# Substitutions in a helical minibinder against a Nitrospirota CoxE family protein

The target is a VWA-containing CoxE family protein from Nitrospirota, possibly just one domain of it: MAPIVPDQTDLESQLGTLLRSGRTAGFSSERFDQCLRLIAQIPSPASQKAWFDLFYEQWTEFARTSDCLQGPLKESFESRLARLRAQIDQQQGRE

The starting minibinder has 86 residues: SKEAEEEIEAHSGILEVIDKLTIYFLRVMVSIRLAQREVARSNLSKKEKRKKLRILQGDINIVDSVLDFLDDLYNKVNKKKEKAEQ

This is the structural model for those sequences.
Amino acid sequence: MAPIVPDQTDLESQLGTLLRSGRTAGFSSERFDQCLRLIAQIPSPASQKAWFDLFYEQWTEFARTSDCLQGPLKESFESRLARLRAQIDQQQGRE
Amino acid sequence: SKEAEEEIEAHSGILEVIDKLTIYFLRVMVSIRLAQREVARSNLSKKEKRKKLRILQGDINIVDSVLDFLDDLYNKVNKKKEKAEQ
């Protein structure tokens, strides 16, 4: 069988680049979406949790200081983060 | 001018190195969190686990400081590159 499953090393490289960019340029809606999509694809639950936590910390700091990320848009991103965190934490409990 | 182009290229090279270092330390952070998970799953007593997890949290704090330093360095070099582009 030839599943379309990205290599975890490649996913982590792309995440590293996105998080590095987020530290200096912030998190546009596009960069946010890209991070969520890549994190969701990480096969190892432990690695997925570690990368999510790192992303969450960096996004939270950006959101605290961002003038353009307020109100319903911010709440929408926070809701998406909370849902993914719950899914990841559920997967951690099953291991 | 050619001199300005050479200065821009030099600064761009430094930014690439800083980018690679930042990515490496982000991966180090992931490794530390994986080590924390391994401690949590171990057969050690709760007291021993808390001691080891506290040490690993200290390592996280050190890596955070390195990442903050690299952010500051990136911004300084990038500002110089932007000035040369003007």

The site is mostly helical. Binder helix 1 runs past the target's Gly16 and Arg20, over a hydrophobic patch formed by Leu19, Ala50, Trp51 and Leu54, and on toward Ala46, Gln92 and Glu95. Binder helix 2 meets the target's Arg23 and Thr24.

All structures and binding effects here are computed estimates, with no experiment behind them. Each step is compared with the incumbent, the best design up to that point, and substitutions are always in the binder.

## The hydrophobic patch and the Arg23 edge

Step 1 is Leu26→Ile/Asp71→Asn, and predicted binding worsens sharply. Leu26 rests against the target's Leu19, Arg20 and Leu54, whereas the β-branched Ile trades Leu54 for Trp51. Neutral Asn71 gives up the aspartate's salt bridge to target Arg23 and only grazes Arg23 and Thr24. Either change could be responsible, and neither is kept.

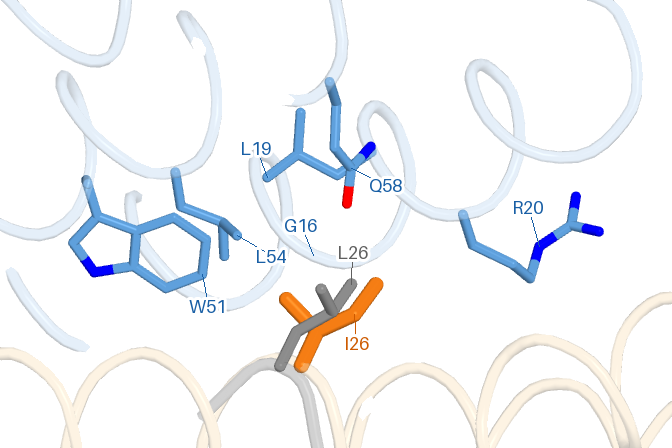
Leu26→Ile near target Leu19, Arg20, Trp51 and Leu54, with the old side chain gray, the new one orange and target residues blue. Each close-up shows one of several predicted models, with close polar atoms joined by dashes; the text counts only contacts that most of the models share.

As for step 2, Asp68→Asn/Tyr74→His, the binder ends up with better predicted binding. Asn68 replaces a salt bridge to target Arg23 with a hydrogen bond, and the smaller His74 ring still lies against target Thr24. Asp71 already offers Arg23 a negative charge, so a second may be unnecessary, though the credit can't be divided. This pair becomes part of the incumbent.

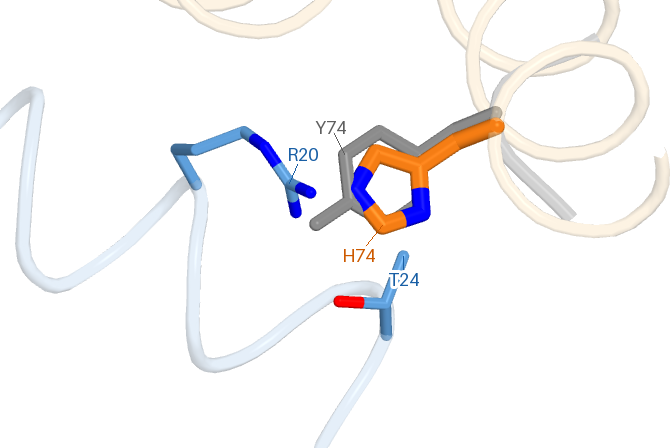
Tyr74→His beside target Arg20 and Thr24.

After Val30→Ala/Leu34→Phe in step 3, the binder is predicted to bind much more loosely. Val30 had been touching target Trp51, and Leu34 target Ala46 and Ala50. Now the binder shifts, putting Ala30 by target Glu57 and leaving Phe34 without a steady partner. Helix 2 gains contacts, but Asp19 and Ile23 lose some of theirs. Shrinking one side chain while enlarging its neighbor probably spoils the fit, and the incumbent stays.

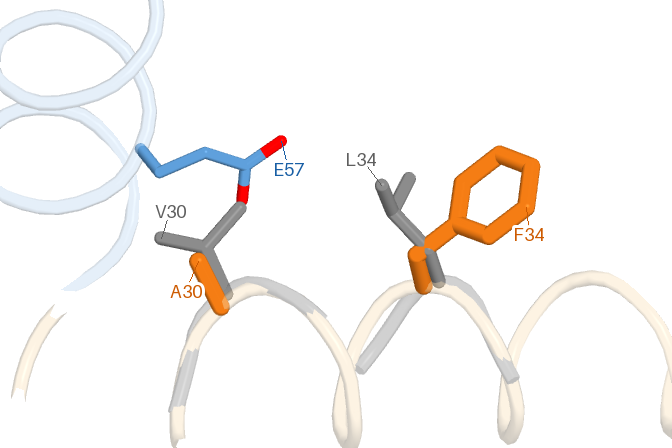
Val30→Ala/Leu34→Phe with target Glu57, the old binder overlaid on the new pose.

In step 4, Val30→Phe alone appears to leave the modeled binder far worse at binding. Valine sits against target Trp51, but with phenylalanine the model cannot place the binder reliably. Together with step 3, this suggests a space sized for a compact hydrophobic group, so valine remains.

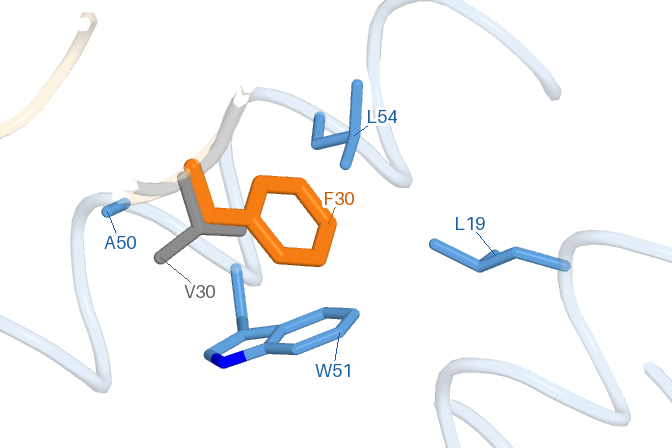
Val30→Phe overlaid on the earlier design's pose, among target Leu19, Ala50, Trp51 and Leu54.

## Helix 2

Following Ile62→Lys in step 5, the complex is predicted to be about equally stable. Neither side chain makes lasting contact with the target, which may be why swapping a hydrocarbon for a charge matters so little. The incumbent keeps Ile62.

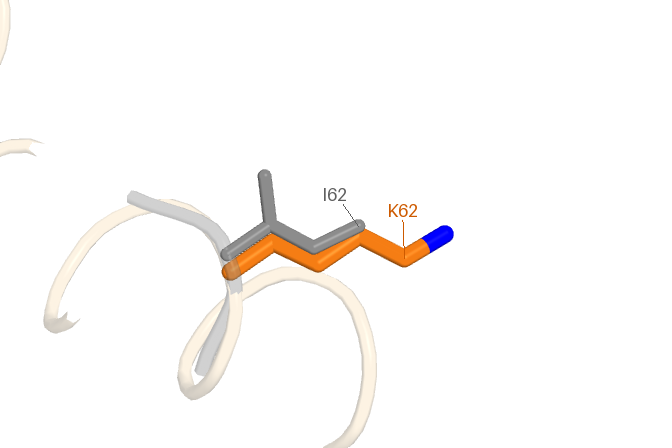
Ile62→Lys, with no target residue close enough to draw.

Step 6 is Asn68→Asp/His74→Ser, and predicted binding worsens. The restored aspartate only brushes target Arg23, so the hydrogen bond goes and no salt bridge returns. Serine seems too short to reach target Thr24 as the ring did. A contact gained between Met29 and target Leu54 doesn't compensate, and Asn68 and His74 stay.

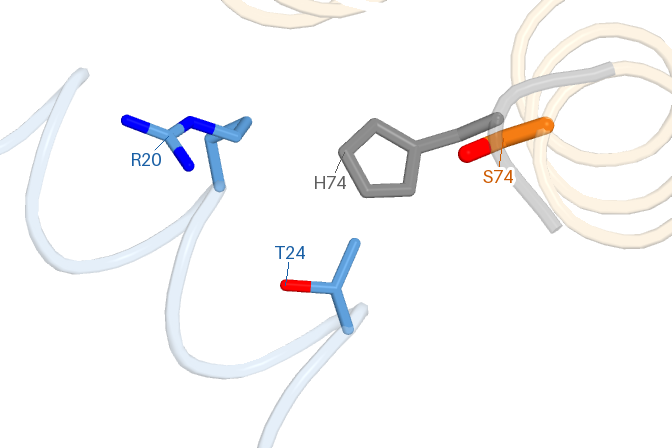
His74→Ser near target Arg20 and Thr24.

## Helix 1 and the Gln92 end of the site

As for step 7, Leu26→Ala/Arg37→Phe/Arg41→Phe, the binder ends up far worse in predicted binding. No dependable arrangement of the complex emerges. Alanine removes most of the side chain that met target Leu19, Arg20 and Leu54, and Phe37 cannot reproduce the arginine's hydrogen bond to target Gln92. Arg41 had no steady contact to lose. The individual costs are unknown, and all three are dropped.

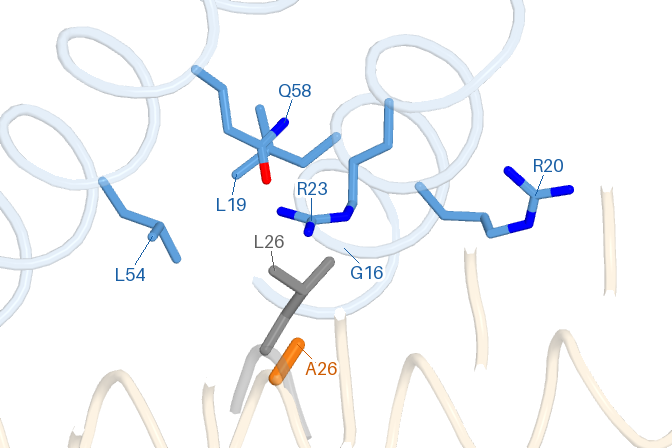
Leu26→Ala overlaid on the earlier design's pose, near target Leu19, Arg20 and Leu54.

After Arg41→Glu in step 8, the binder is expected to bind more loosely. Neither residue steadily touches the target, so direct contacts don't explain this. Farther away, Ile23 loses target Arg20 and His74 loses target Thr24. Removing positive charge and adding an acid in the vicinity of target Glu95 may be unfavorable. Arg41 is retained.

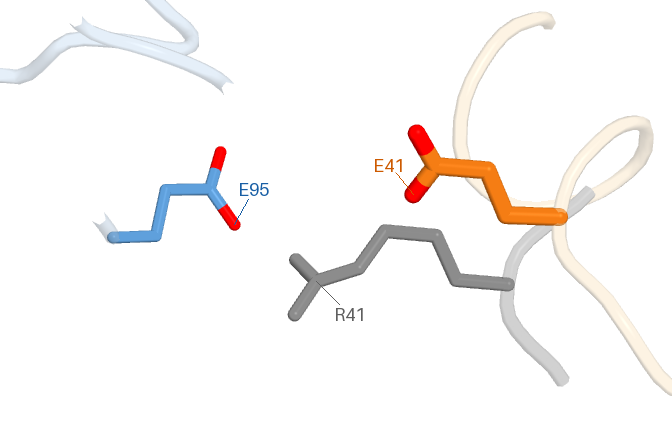
Arg41→Glu with target Glu95.

In step 9, Arg37→Glu appears to leave the modeled binder much worse at binding. Arginine leans on target Ala46 and hydrogen-bonds to Gln92. Glutamate does neither, instead touching target Lys49 and bringing its charge close to target Asp53. Lost contacts plus repulsion plausibly outweigh the contacts gained by Met29 and Arg33, and Arg37 stays.

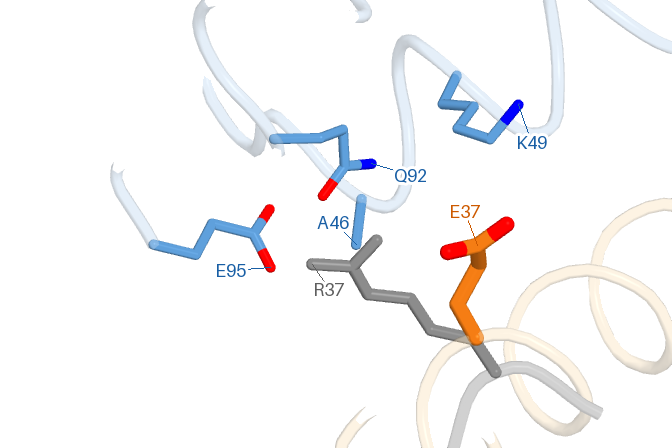
Arg37→Glu among target Ala46, Lys49, Gln92 and Glu95.

## Around target Leu19, Arg20 and Arg23

Following Leu67→Tyr in step 10, the complex is predicted to be far less stable. Leucine lies against target Arg23, whose long side chain offers some nonpolar surface. With tyrosine, the binder's position becomes uncertain. The larger, rigid ring may crowd this spot, though no reliable structure confirms that. Leucine is kept.

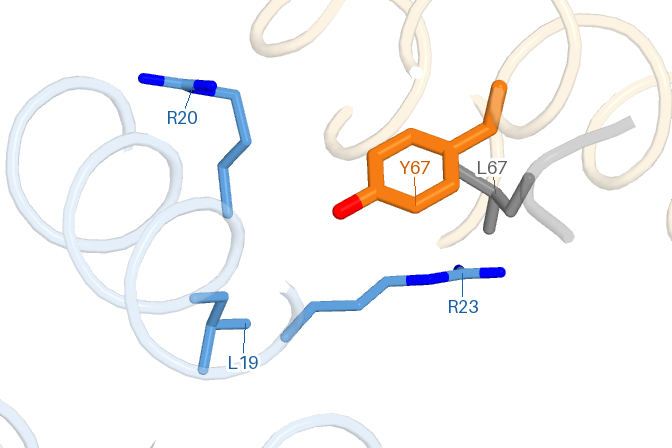
Leu67→Tyr near target Leu19, Arg20 and Arg23.

Step 11 is Leu26→Trp/Leu34→Glu, and predicted binding worsens greatly. Again there is no trustworthy bound structure. Tryptophan may overfill the space by target Leu19 and Leu54, while glutamate puts a charge where leucine covered target Ala46 and Ala50. Either could be enough, and both leucines remain.

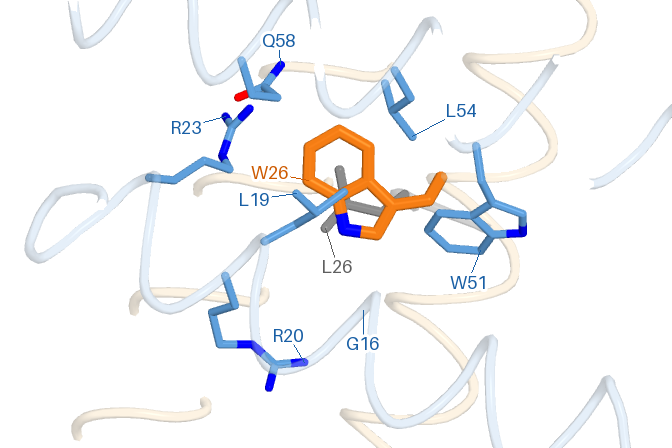
Leu26→Trp among target Leu19, Arg20, Trp51 and Leu54.

As for step 12, Asp19→Glu, the binder ends up with about the same predicted binding. The longer acid still touches target Arg20 but no longer forms the salt bridge, suggesting that this ion pair contributes little. With nothing gained, Asp19 stays.

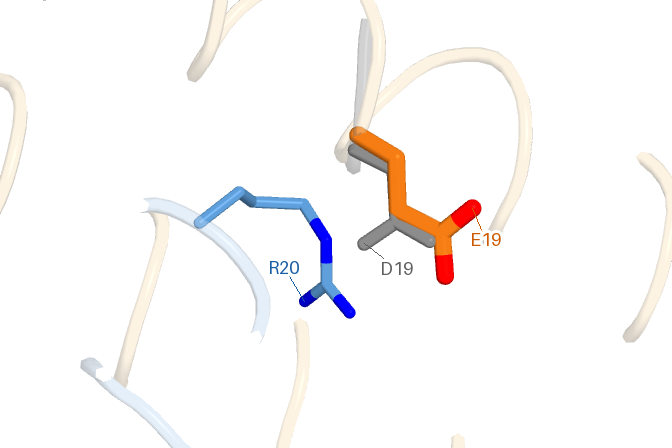
Asp19→Glu beside target Arg20.

## Along helix 1 and its flanks

After Arg33→Lys in step 13, the binder is predicted to bind tighter. Lysine preserves the salt bridge to target Glu57 and also settles against target Ala50, Asp53 and Leu54. Its slimmer tip may let the hydrocarbon chain lie closer to the surface. Met29 picks up target Leu54 too, although that also happened in steps 6 and 9 without an overall benefit. Lys33 joins the incumbent.

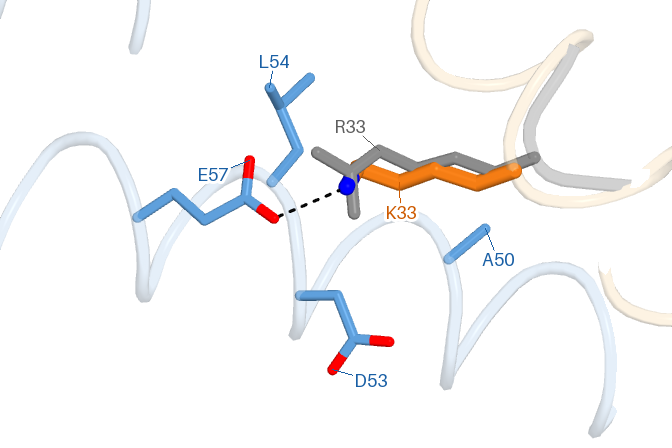
Arg33→Lys with target Ala50, Asp53, Leu54 and Glu57.

In step 14, Thr22→Val/Leu26→Met/Arg37→Leu appears to leave the modeled binder worse at binding. Val22 keeps the threonine's contact with target Arg20, and flexible Met26 keeps the leucine's partners while adding target Gly16. Leu37 touches target Ala46 and Lys49 but cannot hydrogen-bond to Gln92, and Ile23 slips off target Thr17. The missing hydrogen bond is a reasonable suspect given step 9, but it isn't isolated here. None of these is adopted.

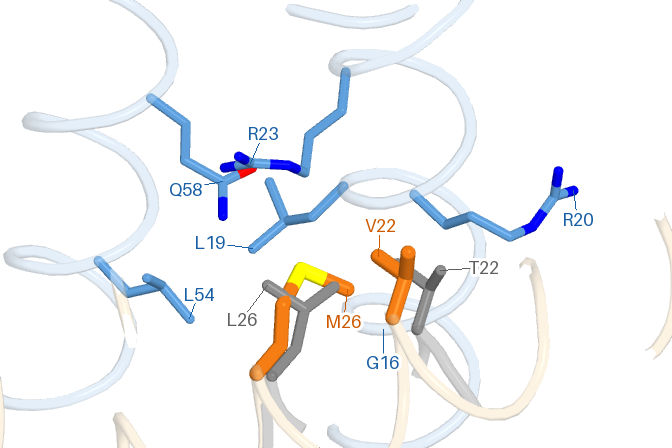
Leu26→Met/Thr22→Val near target Gly16, Leu19, Arg20 and Leu54.

Following Asp19→Gln/Asp71→Glu in step 15, the complex is predicted to be much less stable. Gln19 still touches target Arg20, and Glu71 touches target Arg23 and Thr24, but both salt bridges disappear. Ile23, Leu26 and His74 also lose contacts, although Leu26 gains target Gly16. Step 12 tolerated losing the bridge at position 19, which points toward position 71, but Gln19 also removes a charge. Both aspartates stay.

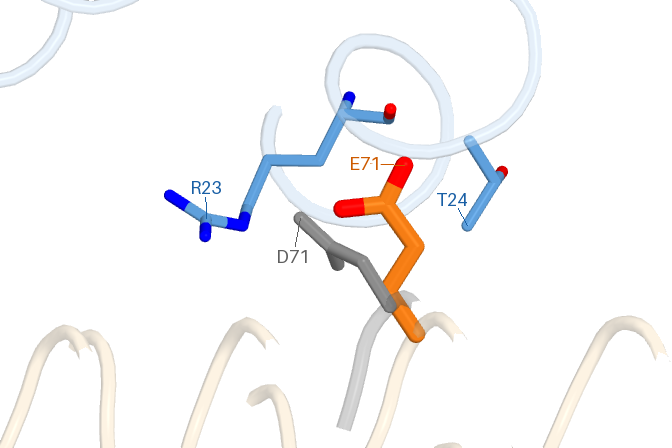
Asp71→Glu beside target Arg23 and Thr24.

Step 16 is Glu3→Lys/Arg27→His/Asn61→Arg, and predicted binding improves. His27 exchanges the arginine's salt bridge to target Glu12 for close contact with Glu12 and Trp51, where a compact ring may fit well. Positions 3 and 61 have no steady target contact before or after, yet their added positive charge could act at a distance. The gain belongs to the set, and all three are kept.

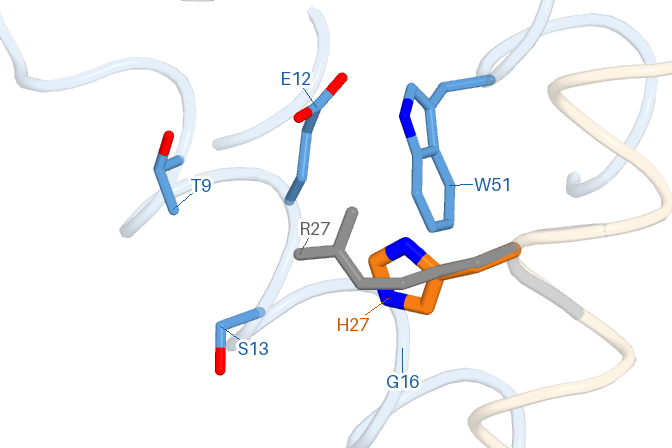
Arg27→His near target Glu12, Ser13, Gly16 and Trp51.

## What this target wants from a binder

The best design carries Glu3→Lys/Arg27→His/Arg33→Lys/Asn61→Arg/Asp68→Asn/Tyr74→His. It is predicted to bind far better than the start, with a confidently modeled interface.

Its sequence is: SKKAEEEIEAHSGILEVIDKLTIYFLHVMVSIKLAQREVARSNLSKKEKRKKLRILQGDIRIVDSVLNFLDDLHNKVNKKKEKAEQ

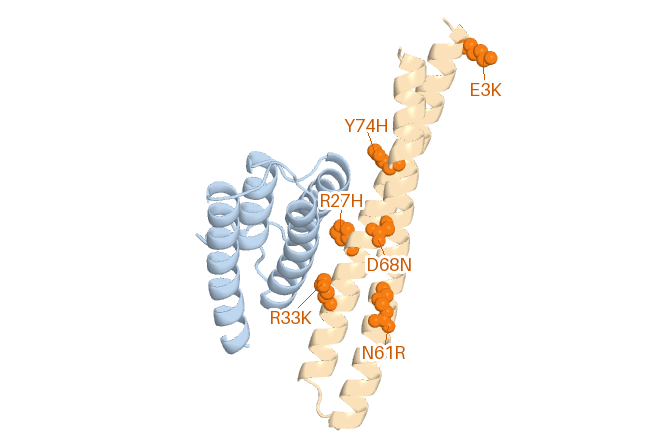
The whole final complex, with the target pale blue, the binder pale orange and side chains that differ from the start as orange spheres.

The predictions favor a strip of moderately sized hydrophobic residues on helix 1: Ile23, Leu26, Met29, Val30 and Leu34, covering the target from Gly16 and Leu19 across Trp51 and Leu54 to Ala46. Every variant altering position 26, 30 or 34 fares worse, although only Val30→Phe does so alone.

Around that strip, they favor polar side chains that also make close contact. Lys33 pairs with target Glu57, Arg37 reaches target Gln92 and Glu95, and His27, as part of a set, lies against target Trp51. On helix 2, the preferred combination is Asp71 and Asn68 at target Arg23, with His74 touching target Thr24 and, in the best design, hydrogen-bonding to Arg20. Position 19 accepts either acid, and position 62 tolerates lysine.

The models argue against large aromatics at 30 and 67, and probably at 26 and 34, as well as acids at 37 and 41. They also caution against designing by salt bridges alone, since two improving steps each give one up, while both variants that lose the bridge from Asp71 to target Arg23 through substitution fare much worse.